Q: The target is a DUF3761 domain-containing protein from Solirubrobacterales, or possibly one domain of it.

Target sequence: MSHRLPLGLLAAAIGGLSLVPASASAATCSLSADDKYHKANNAKPTYTRSLKATGGASCATAKKMIGAYYKCRVSGGKGKKGRCSKKVLGYSCSEKRSNVIATQFDATATCRKGKARIVTAYTQFT

Starting minibinder: GREAEHKRGLSLMRRLLRKYGVPEDEIQNAVNQVRFALMDKGLNAAAPDRLIEEAVREYLRKQQ

The two are predicted to dock like this:
């Protein structure tokens, strides 16, 4: 039995170079239900509305930032209204709060490390 | 104002959930689930009453 038969070129005639453009949406990260909702365990803000990663930050790192930044905010003894005053995953973070009422607030946080930037909008029930 | 509108909406959610038989020890979790459903649509507890009522009905339907 001969094993030297020429291999047929049955490569599918998938035309051309990849014409799918490289995704330019490195700025916006997709959020799963586990990324969005958190009512227990105190590991994440109550509701994450959006997440962006730019300047070389990955969405994987940005998703870790959701929990890590939350932990920084709440670790200073002021509970869910607390603010983060230290670096988080090597990023320096700041935030602006809006729609502040007795039972919740909205916030947009920006975290930076060199050119890397992570931006997240969230709501915290208090 | 915004606080009063939020309070009205939260009160309406509780009232409807109680009316439809949600046990008192489950009310806070049910309210939170209705709020998340509203927030996924870009809304919150200050939404018009008809939208809050629809969100509560949808929650209850899912419990069946």
């Amino acid at each position: 039995m001969s094993h030297r038969l020429p291999l047929g070129l049955l490569a599918a005639a998938i035309g051309g170079l990849s014409l799918v453009p490289a995704s330019a949406s490195a700025a916006t990260c997709s959020l799963s239900a586990d990324d969005k909702y958190h009512k227990a365990n105190n590991a994440k803000p109550t509701y994450t509305r959006s997440l962006k990663a730019t300047g070389g930050a990955s969405c994987a790192t940005a998703k870790k930032m959701i929990g890590a930044y939350y932990k920084c905010r709440v670790s200073g003894g002021k509970g869910k209204k607390g603010r983060c005053s230290k670096k988080v995953l090597g990023y320096s973070c700041s935030e602006k709060r809006s729609n502040v009422i007795a039972t919740q607030f909205d916030a947009t946080a920006t975290c930076r490390k060199g050119k890397a930037r992570i931006v997240t909008a969230y709501t915290q029930f208090t | 104002g915004r606080e009063a509108e939020h309070k009205r909406g939260l009160s309406l959610m509780r009232r409807l959930l109680r009316k439809y038989g949600v046990p008192e020890d489950e009310i806070q979790n049910a309210v939170n689930q209705v709020r998340f459903a509203l927030m996924d649509k870009g809304l919150n507890a200050a939404a018009p009453d008809r939208l809050i009522e629809e969100a509560v009905r949808e929650y209850l339907r899912k419990q069946q």

A: Every structure and outcome here comes from a computed model of the interface, not from a measurement.

Q: What does E3F+L51V do to the starting binder?

A: It is predicted to improve binding and becomes the incumbent. In the binder's first helix, E3 lies against target loop residues I101 and A102 and hydrogen-bonds to the A102 backbone. F3 gives up that bond but also reaches T103, and a ring plausibly suits this largely nonpolar patch better than a charge. Binder F36 meanwhile loses touch with target F125. Position 51, in the third helix, has no stable target contact either way, though a contribution from it cannot be excluded.

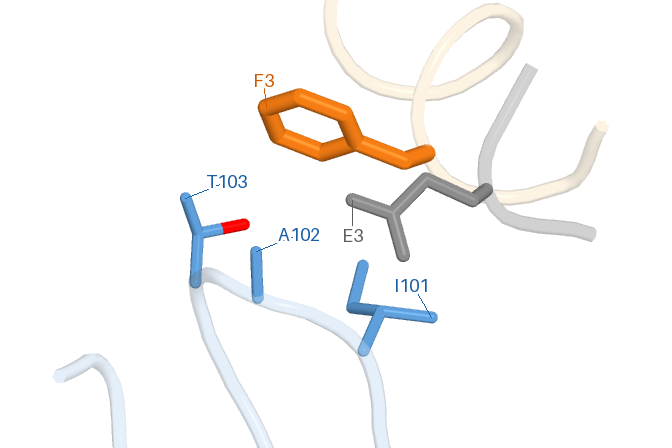
E3F beside target I101, A102 and T103, with the old side chain in gray, the new one in orange and target residues in blue. These views use one predicted model apiece and draw its polar contacts as dashes; the description keeps to bonds found in a majority of the models.

Q: How does F36I+M39F compare with that incumbent?

A: It is a far poorer predicted binder, with no reliable placement on the target. Both positions are in the second helix. Binder F36 rests on target Y37, H38 and T46, while binder M39 fits against Y47, T123 and F125 and makes a backbone hydrogen bond to Y47. Isoleucine may cover too little surface, or phenylalanine may be too rigid to replace a flexible methionine.

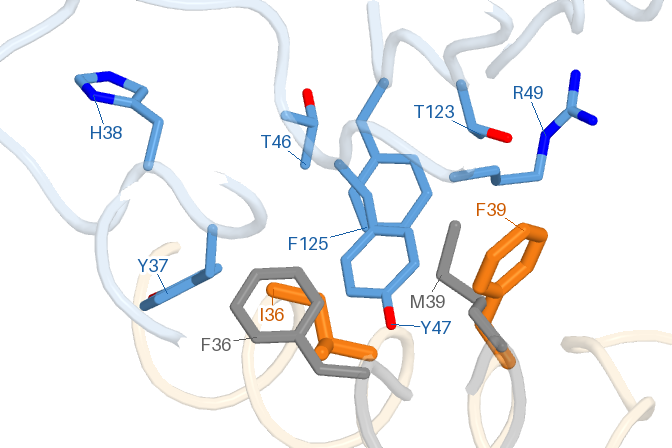
F36I and M39F among target Y37, H38, T46, Y47, T123 and F125.

Q: And N32D+R35N+G42N?

A: This design underperforms in silico. Binder R35 hydrogen-bonds to target Q104 and leans on F125, whereas the shorter N35 only grazes F125. D32 and the loop residue N42 make marginal contacts. Binder M39 gains contact with target R49 but loses its backbone bond to Y47, and binder D40 lets go of target Y37. Losing arginine's reach is a likely cause, though it is not isolated.

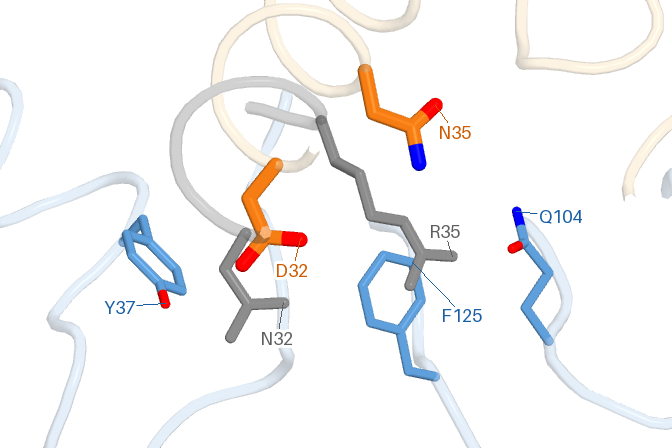
R35N and N32D near target Y37, Q104 and F125.

Q: What comes of G1S+Q28E+R50E?

A: The combination is predicted to be helpful, and it becomes the incumbent. None of these residues, at the N-terminus and in the second and third helices, holds a steady contact with the target before or after. Binder R2 newly settles against target N99, but the contacts hardly explain the gain. The added negative charge might suit this lysine- and arginine-rich target.

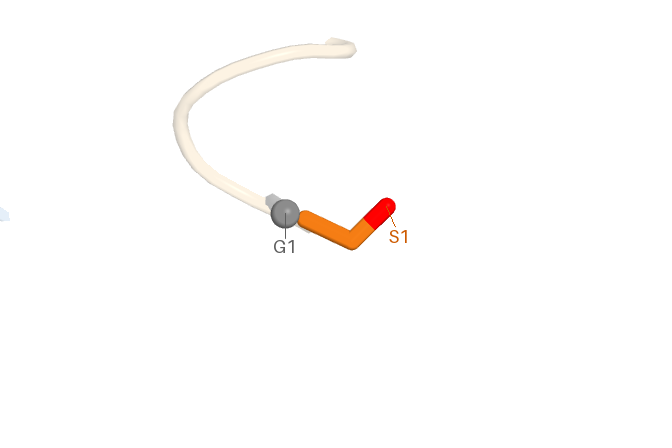
G1S, with no target residue close enough to be drawn.

Q: How does F3V+F36E fare?

A: It is predicted to impair binding severely, leaving no dependable pose. Valine has less reach than binder F3 across target I101, A102 and T103. Glutamate puts a charge where binder F36 meets target Y37, H38, T46 and Y47. Either change could remove important nonpolar packing.

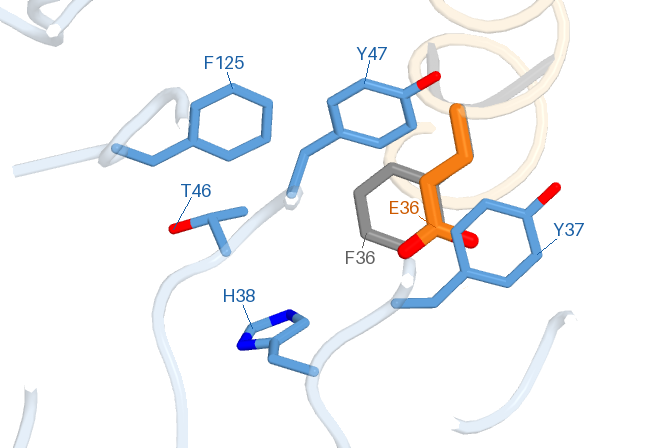
F36E overlaid on the incumbent's pose, near target Y37, H38, T46 and Y47.

Q: What about R2W+R35E?

A: It underperforms badly in silico, and its position on the target is uncertain. In the incumbent, binder R2 hydrogen-bonds to target N99 and lies along I101, an arrangement a bulky tryptophan may not reproduce. R35E reverses the charge and shortens the side chain that reaches target Q104 and F125.

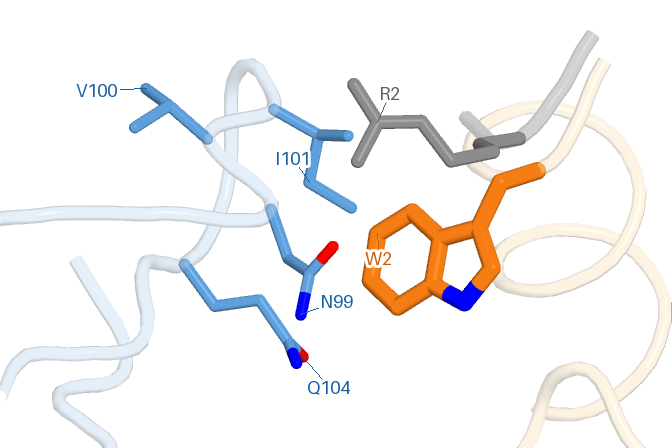
R2W overlaid on the incumbent's pose, near target N99, V100, I101 and Q104.

Q: Next is F3Y+M39L+D40S.

A: That is predicted to be very harmful, with no convincing complex. Binder D40, in the second helix, forms a salt bridge with target K36 and hydrogen-bonds to Y37 and Y47. Serine lacks the charge and probably the reach for that network. Leucine also adds branching at binder position 39 and tyrosine a hydroxyl at position 3, so the blame cannot be assigned.

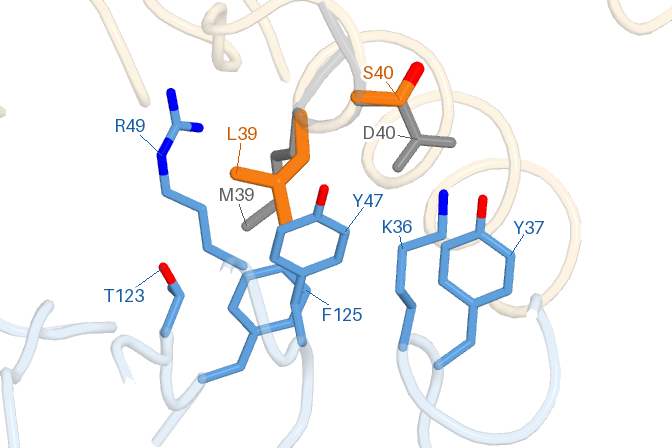
M39L and D40S overlaid on the incumbent's pose, near target K36, Y37, Y47, T123 and F125.

Q: What happens with M39V+D40Y?

A: The result is a much poorer predicted binder that finds no clear pose. Valine is shorter than the methionine spanning target Y47, T123 and F125. Tyrosine cannot form a salt bridge with target K36, and its ring may crowd Y37 and Y47.

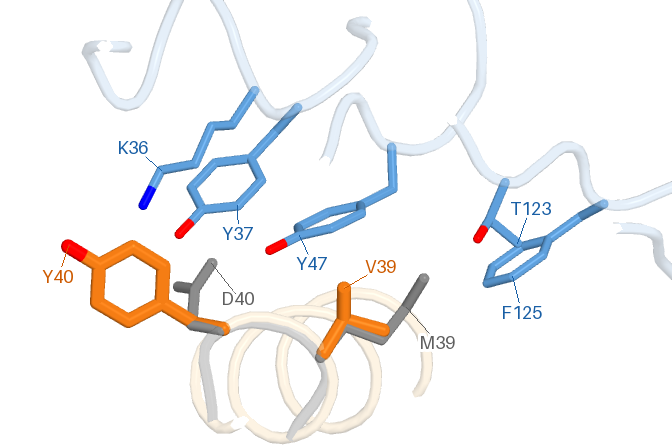
M39V and D40Y overlaid on the incumbent's pose, near target K36, Y37, Y47, T123 and F125.

Q: And H6Y+D40L?

A: Predicted binding is greatly impaired, and no trustworthy arrangement emerges. Binder H6, in the first helix, rests on target I101, where tyrosine would need more room. Leucine resembles binder D40 in shape but offers no side-chain charge or hydrogen bonds to target K36, Y37 and Y47, which may be the greater loss.

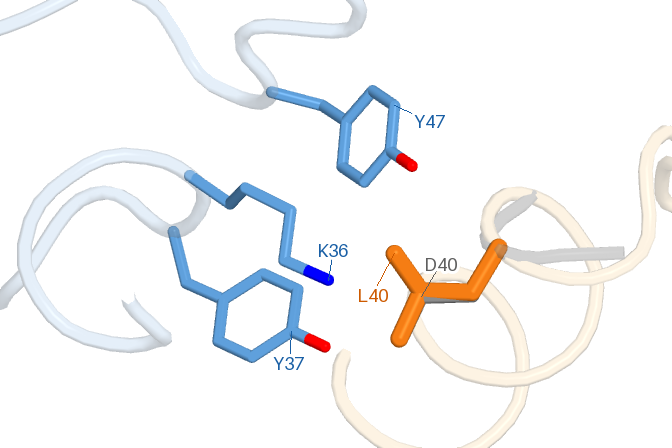
D40L overlaid on the incumbent's pose, near target K36, Y37 and Y47.

Q: How does R2Y+M39V do?

A: It underperforms by a wide margin in silico. Binder Y2 keeps contact with target I101 but lacks the hydrogen bond to N99. Binder V39 still touches target Y47 and T123, but loses F125 and the backbone bond to Y47. Binder D40 gains packing on Y47 yet loses its salt bridge, while binder H6 and F36 part from target I101 and H38, respectively. Shortening position 39 may disturb the seating of the whole interface, although R2Y could contribute.

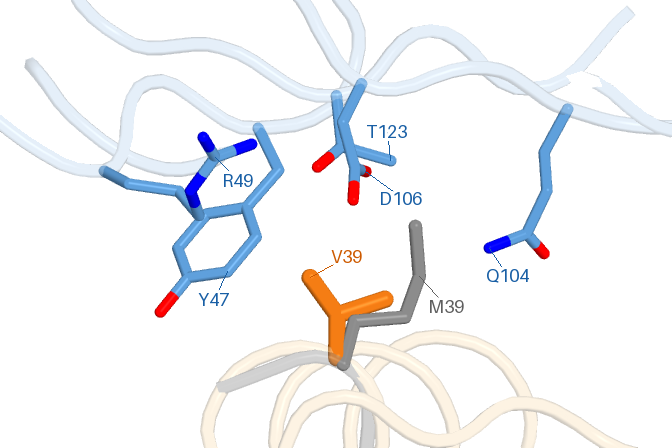
M39V near target Y47, R49, Q104, D106 and T123, with the incumbent overlaid on the new pose.

Q: What does N32L do?

A: It outperforms the incumbent in silico and replaces it. Binder N32, in the second helix, only brushes target F125, whereas leucine sits firmly against the ring. This mutation comes alone, so the credit is its own, and the likely reason is a better nonpolar match. The gain comes despite binder R2 no longer packing against target N99 and binder F36 leaving target H38.

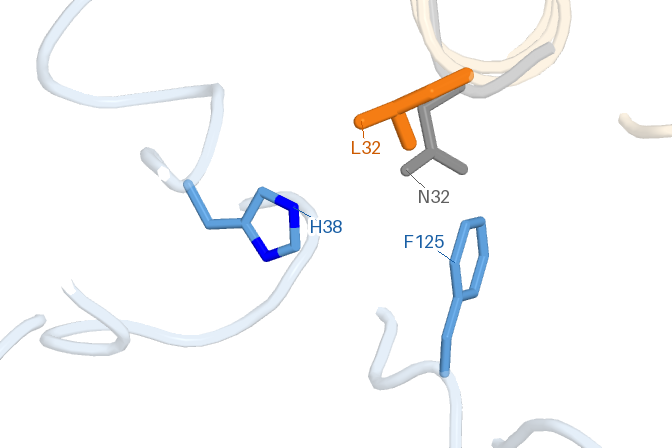
N32L near target H38 and F125.

Q: What about L32F+R35N+D40E?

A: This design is predicted to be strongly harmful to binding, and it cannot be placed with confidence. Phenylalanine adds bulk beside target F125, and asparagine probably falls short of target Q104. Glutamate keeps the charge of binder D40, but its extra carbon may misalign the carboxylate with target K36, Y37 and Y47.

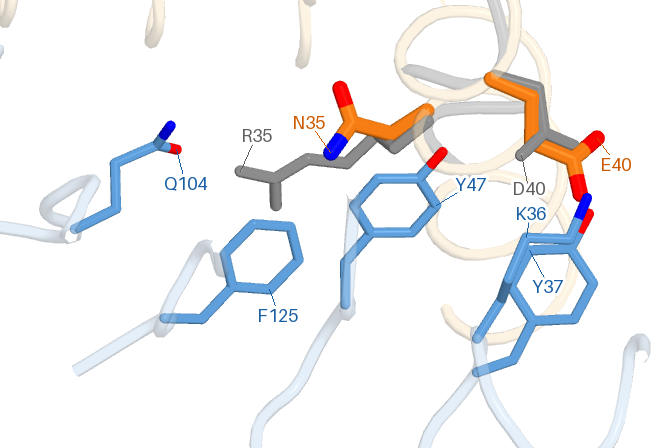
D40E and R35N overlaid on the incumbent's pose, near target K36, Y37, Y47, Q104 and F125.

Q: How does F3E+E26K+L32F compare?

A: It is a poorer predicted binder. Back at binder position 3, glutamate recovers the bond to the target A102 backbone but keeps packing only on I101, losing it on A102 and T103. Binder F32 contacts target F125 as leucine does, position 26 stays off the interface, and binder F36 slips off target Y47. This fits the earlier hint that ring coverage at position 3 is worth more than the hydrogen bond, without proving it.

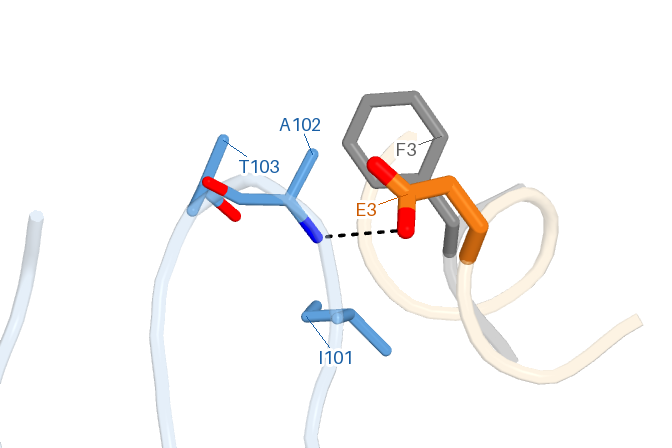
F3E beside target I101, A102 and T103.

Q: And R2Q+M39H?

A: The pair is predicted to impair binding sharply, leaving the pose unresolved. Glutamine is shorter than the arginine that bonds to target N99. In this incumbent, binder M39 makes backbone hydrogen bonds to target Y47 and R49 while its side chain lies on Y47, T123 and F125. A rigid, polar histidine may fit that surface poorly.

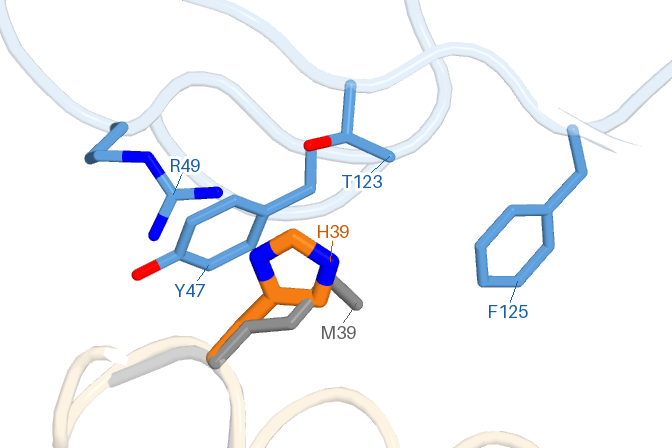
M39H overlaid on the incumbent's pose, near target Y47, R49, T123 and F125.

Q: What is the outcome for R35L+D40V?

A: It falls far short of the incumbent in silico, with no credible pose. Leucine might still cover target F125, but it cannot hydrogen-bond to Q104. Valine's side chain has nothing polar to offer target K36, Y37 or Y47, and its branching is less favorable in a helix.

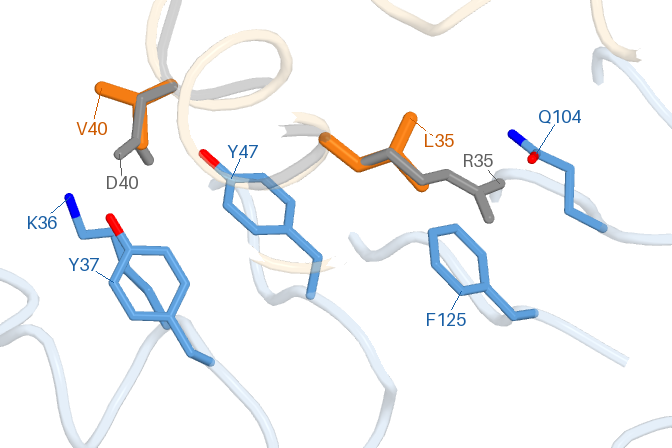
D40V and R35L overlaid on the incumbent's pose, near target K36, Y37, Y47, Q104 and F125.

Q: And for R35F+D40M?

A: These mutations are predicted to be very harmful too, and the binder has no settled placement. Larger nonpolar side chains still cannot supply the bonds that binder R35 makes to target Q104, or binder D40 to target K36, Y37 and Y47. Added hydrophobic surface appears to be no substitute for that polar pairing.

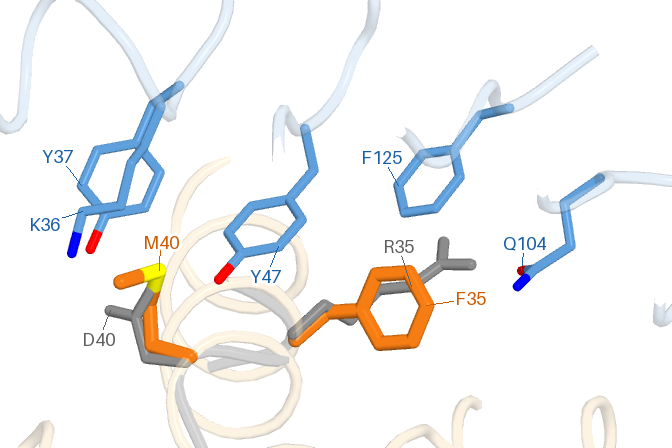
D40M and R35F overlaid on the incumbent's pose, near target K36, Y37, Y47, Q104 and F125.

Q: How does F3E+H6A+D40E fare?

A: It is a far poorer predicted binder, with a rearranged interface. Binder E3 touches only target A102, and A6 meets T103 instead of I101, which binder N44 now contacts. Binder E40 keeps a hydrogen bond to target Y37 but loses K36 and Y47. Binder R35 trades target Q104 for the T103 backbone, binder M39 loses its backbone bond to Y47, and binder F36 picks up F125. Negative charge at position 40 does not preserve the network here, though the first-helix changes may also drive the shift.

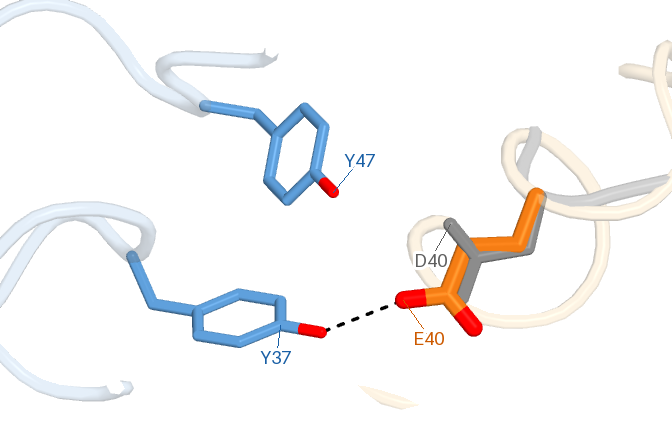
D40E near target Y37 and Y47, with the incumbent overlaid on the new pose.

Q: What about R2K+M39T?

A: It underperforms heavily in silico and yields no reliable pose. Lysine preserves the charge of binder R2 but may not reproduce its bond to target N99. Threonine is short, branched and polar, and seems the more drastic change, given how binder M39 stretches across target Y47, T123 and F125.

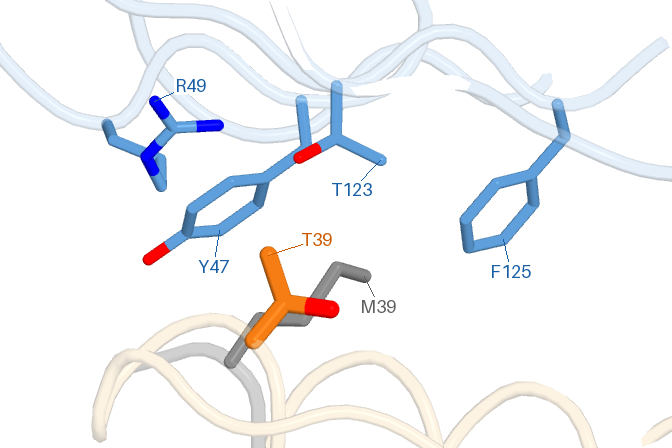
M39T near target Y47, R49, T123 and F125.

Q: What does F36Y do?

A: It is predicted to be harmless but no real help, so the incumbent stays. Tyrosine keeps the ring's contacts with target Y37, T46 and Y47 and adds hydrogen bonds to H38 and the T46 backbone. Those bonds may merely repay the cost of taking the hydroxyl out of water.

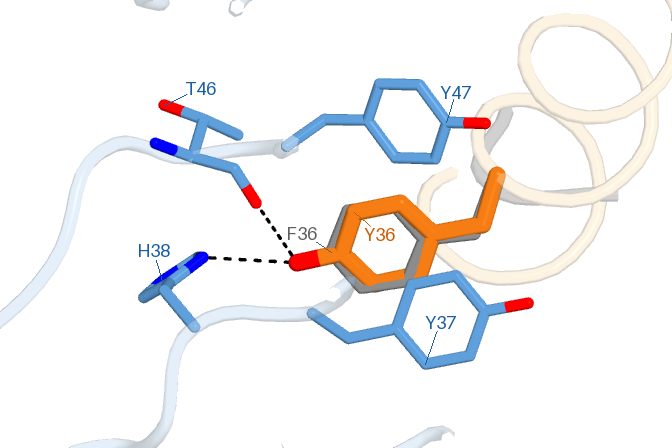
F36Y among target Y37, H38, T46 and Y47.

Q: Which design is best overall?

A: The one carrying G1S+E3F+Q28E+N32L+R50E+L51V. It is a far better predicted binder than the start, with a confidently modelled interface.

Final sequence: SRFAEHKRGLSLMRRLLRKYGVPEDEIENAVLQVRFALMDKGLNAAAPDEVIEEAVREYLRKQQ

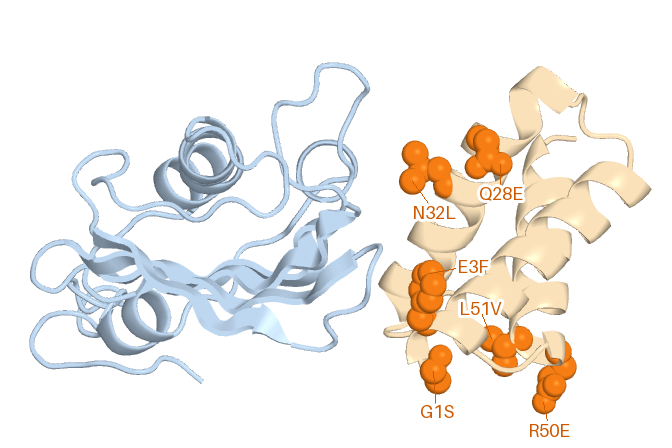
The final complex, with the target in pale blue, the binder in pale orange and side chains that differ from the start as orange spheres.

Q: What does this target want from a binder?

A: The predictions favor a second helix that combines nonpolar packing with well-placed polar groups. That means leucine at binder position 32 against target F125, and arginine at 35 reaching Q104 and F125. Position 36 suits an aromatic ring, phenylalanine or tyrosine, against target Y37, T46 and Y47. Position 39 suits a flexible methionine across Y47, T123 and F125, and position 40 an aspartate for K36, Y37 and Y47. In the binder's first helix, the predictions favor phenylalanine at 3 over target I101, A102 and T103, with R2 bonding to N99 and H6 resting on I101.

They disfavor a charge at binder position 3 or 36, shorter or nonpolar replacements at 35, branched or ring-bearing residues at 39, and every replacement tried at 40, even glutamate. Only N32L and F36Y appear alone, so the other preferences are inferred from combined mutations.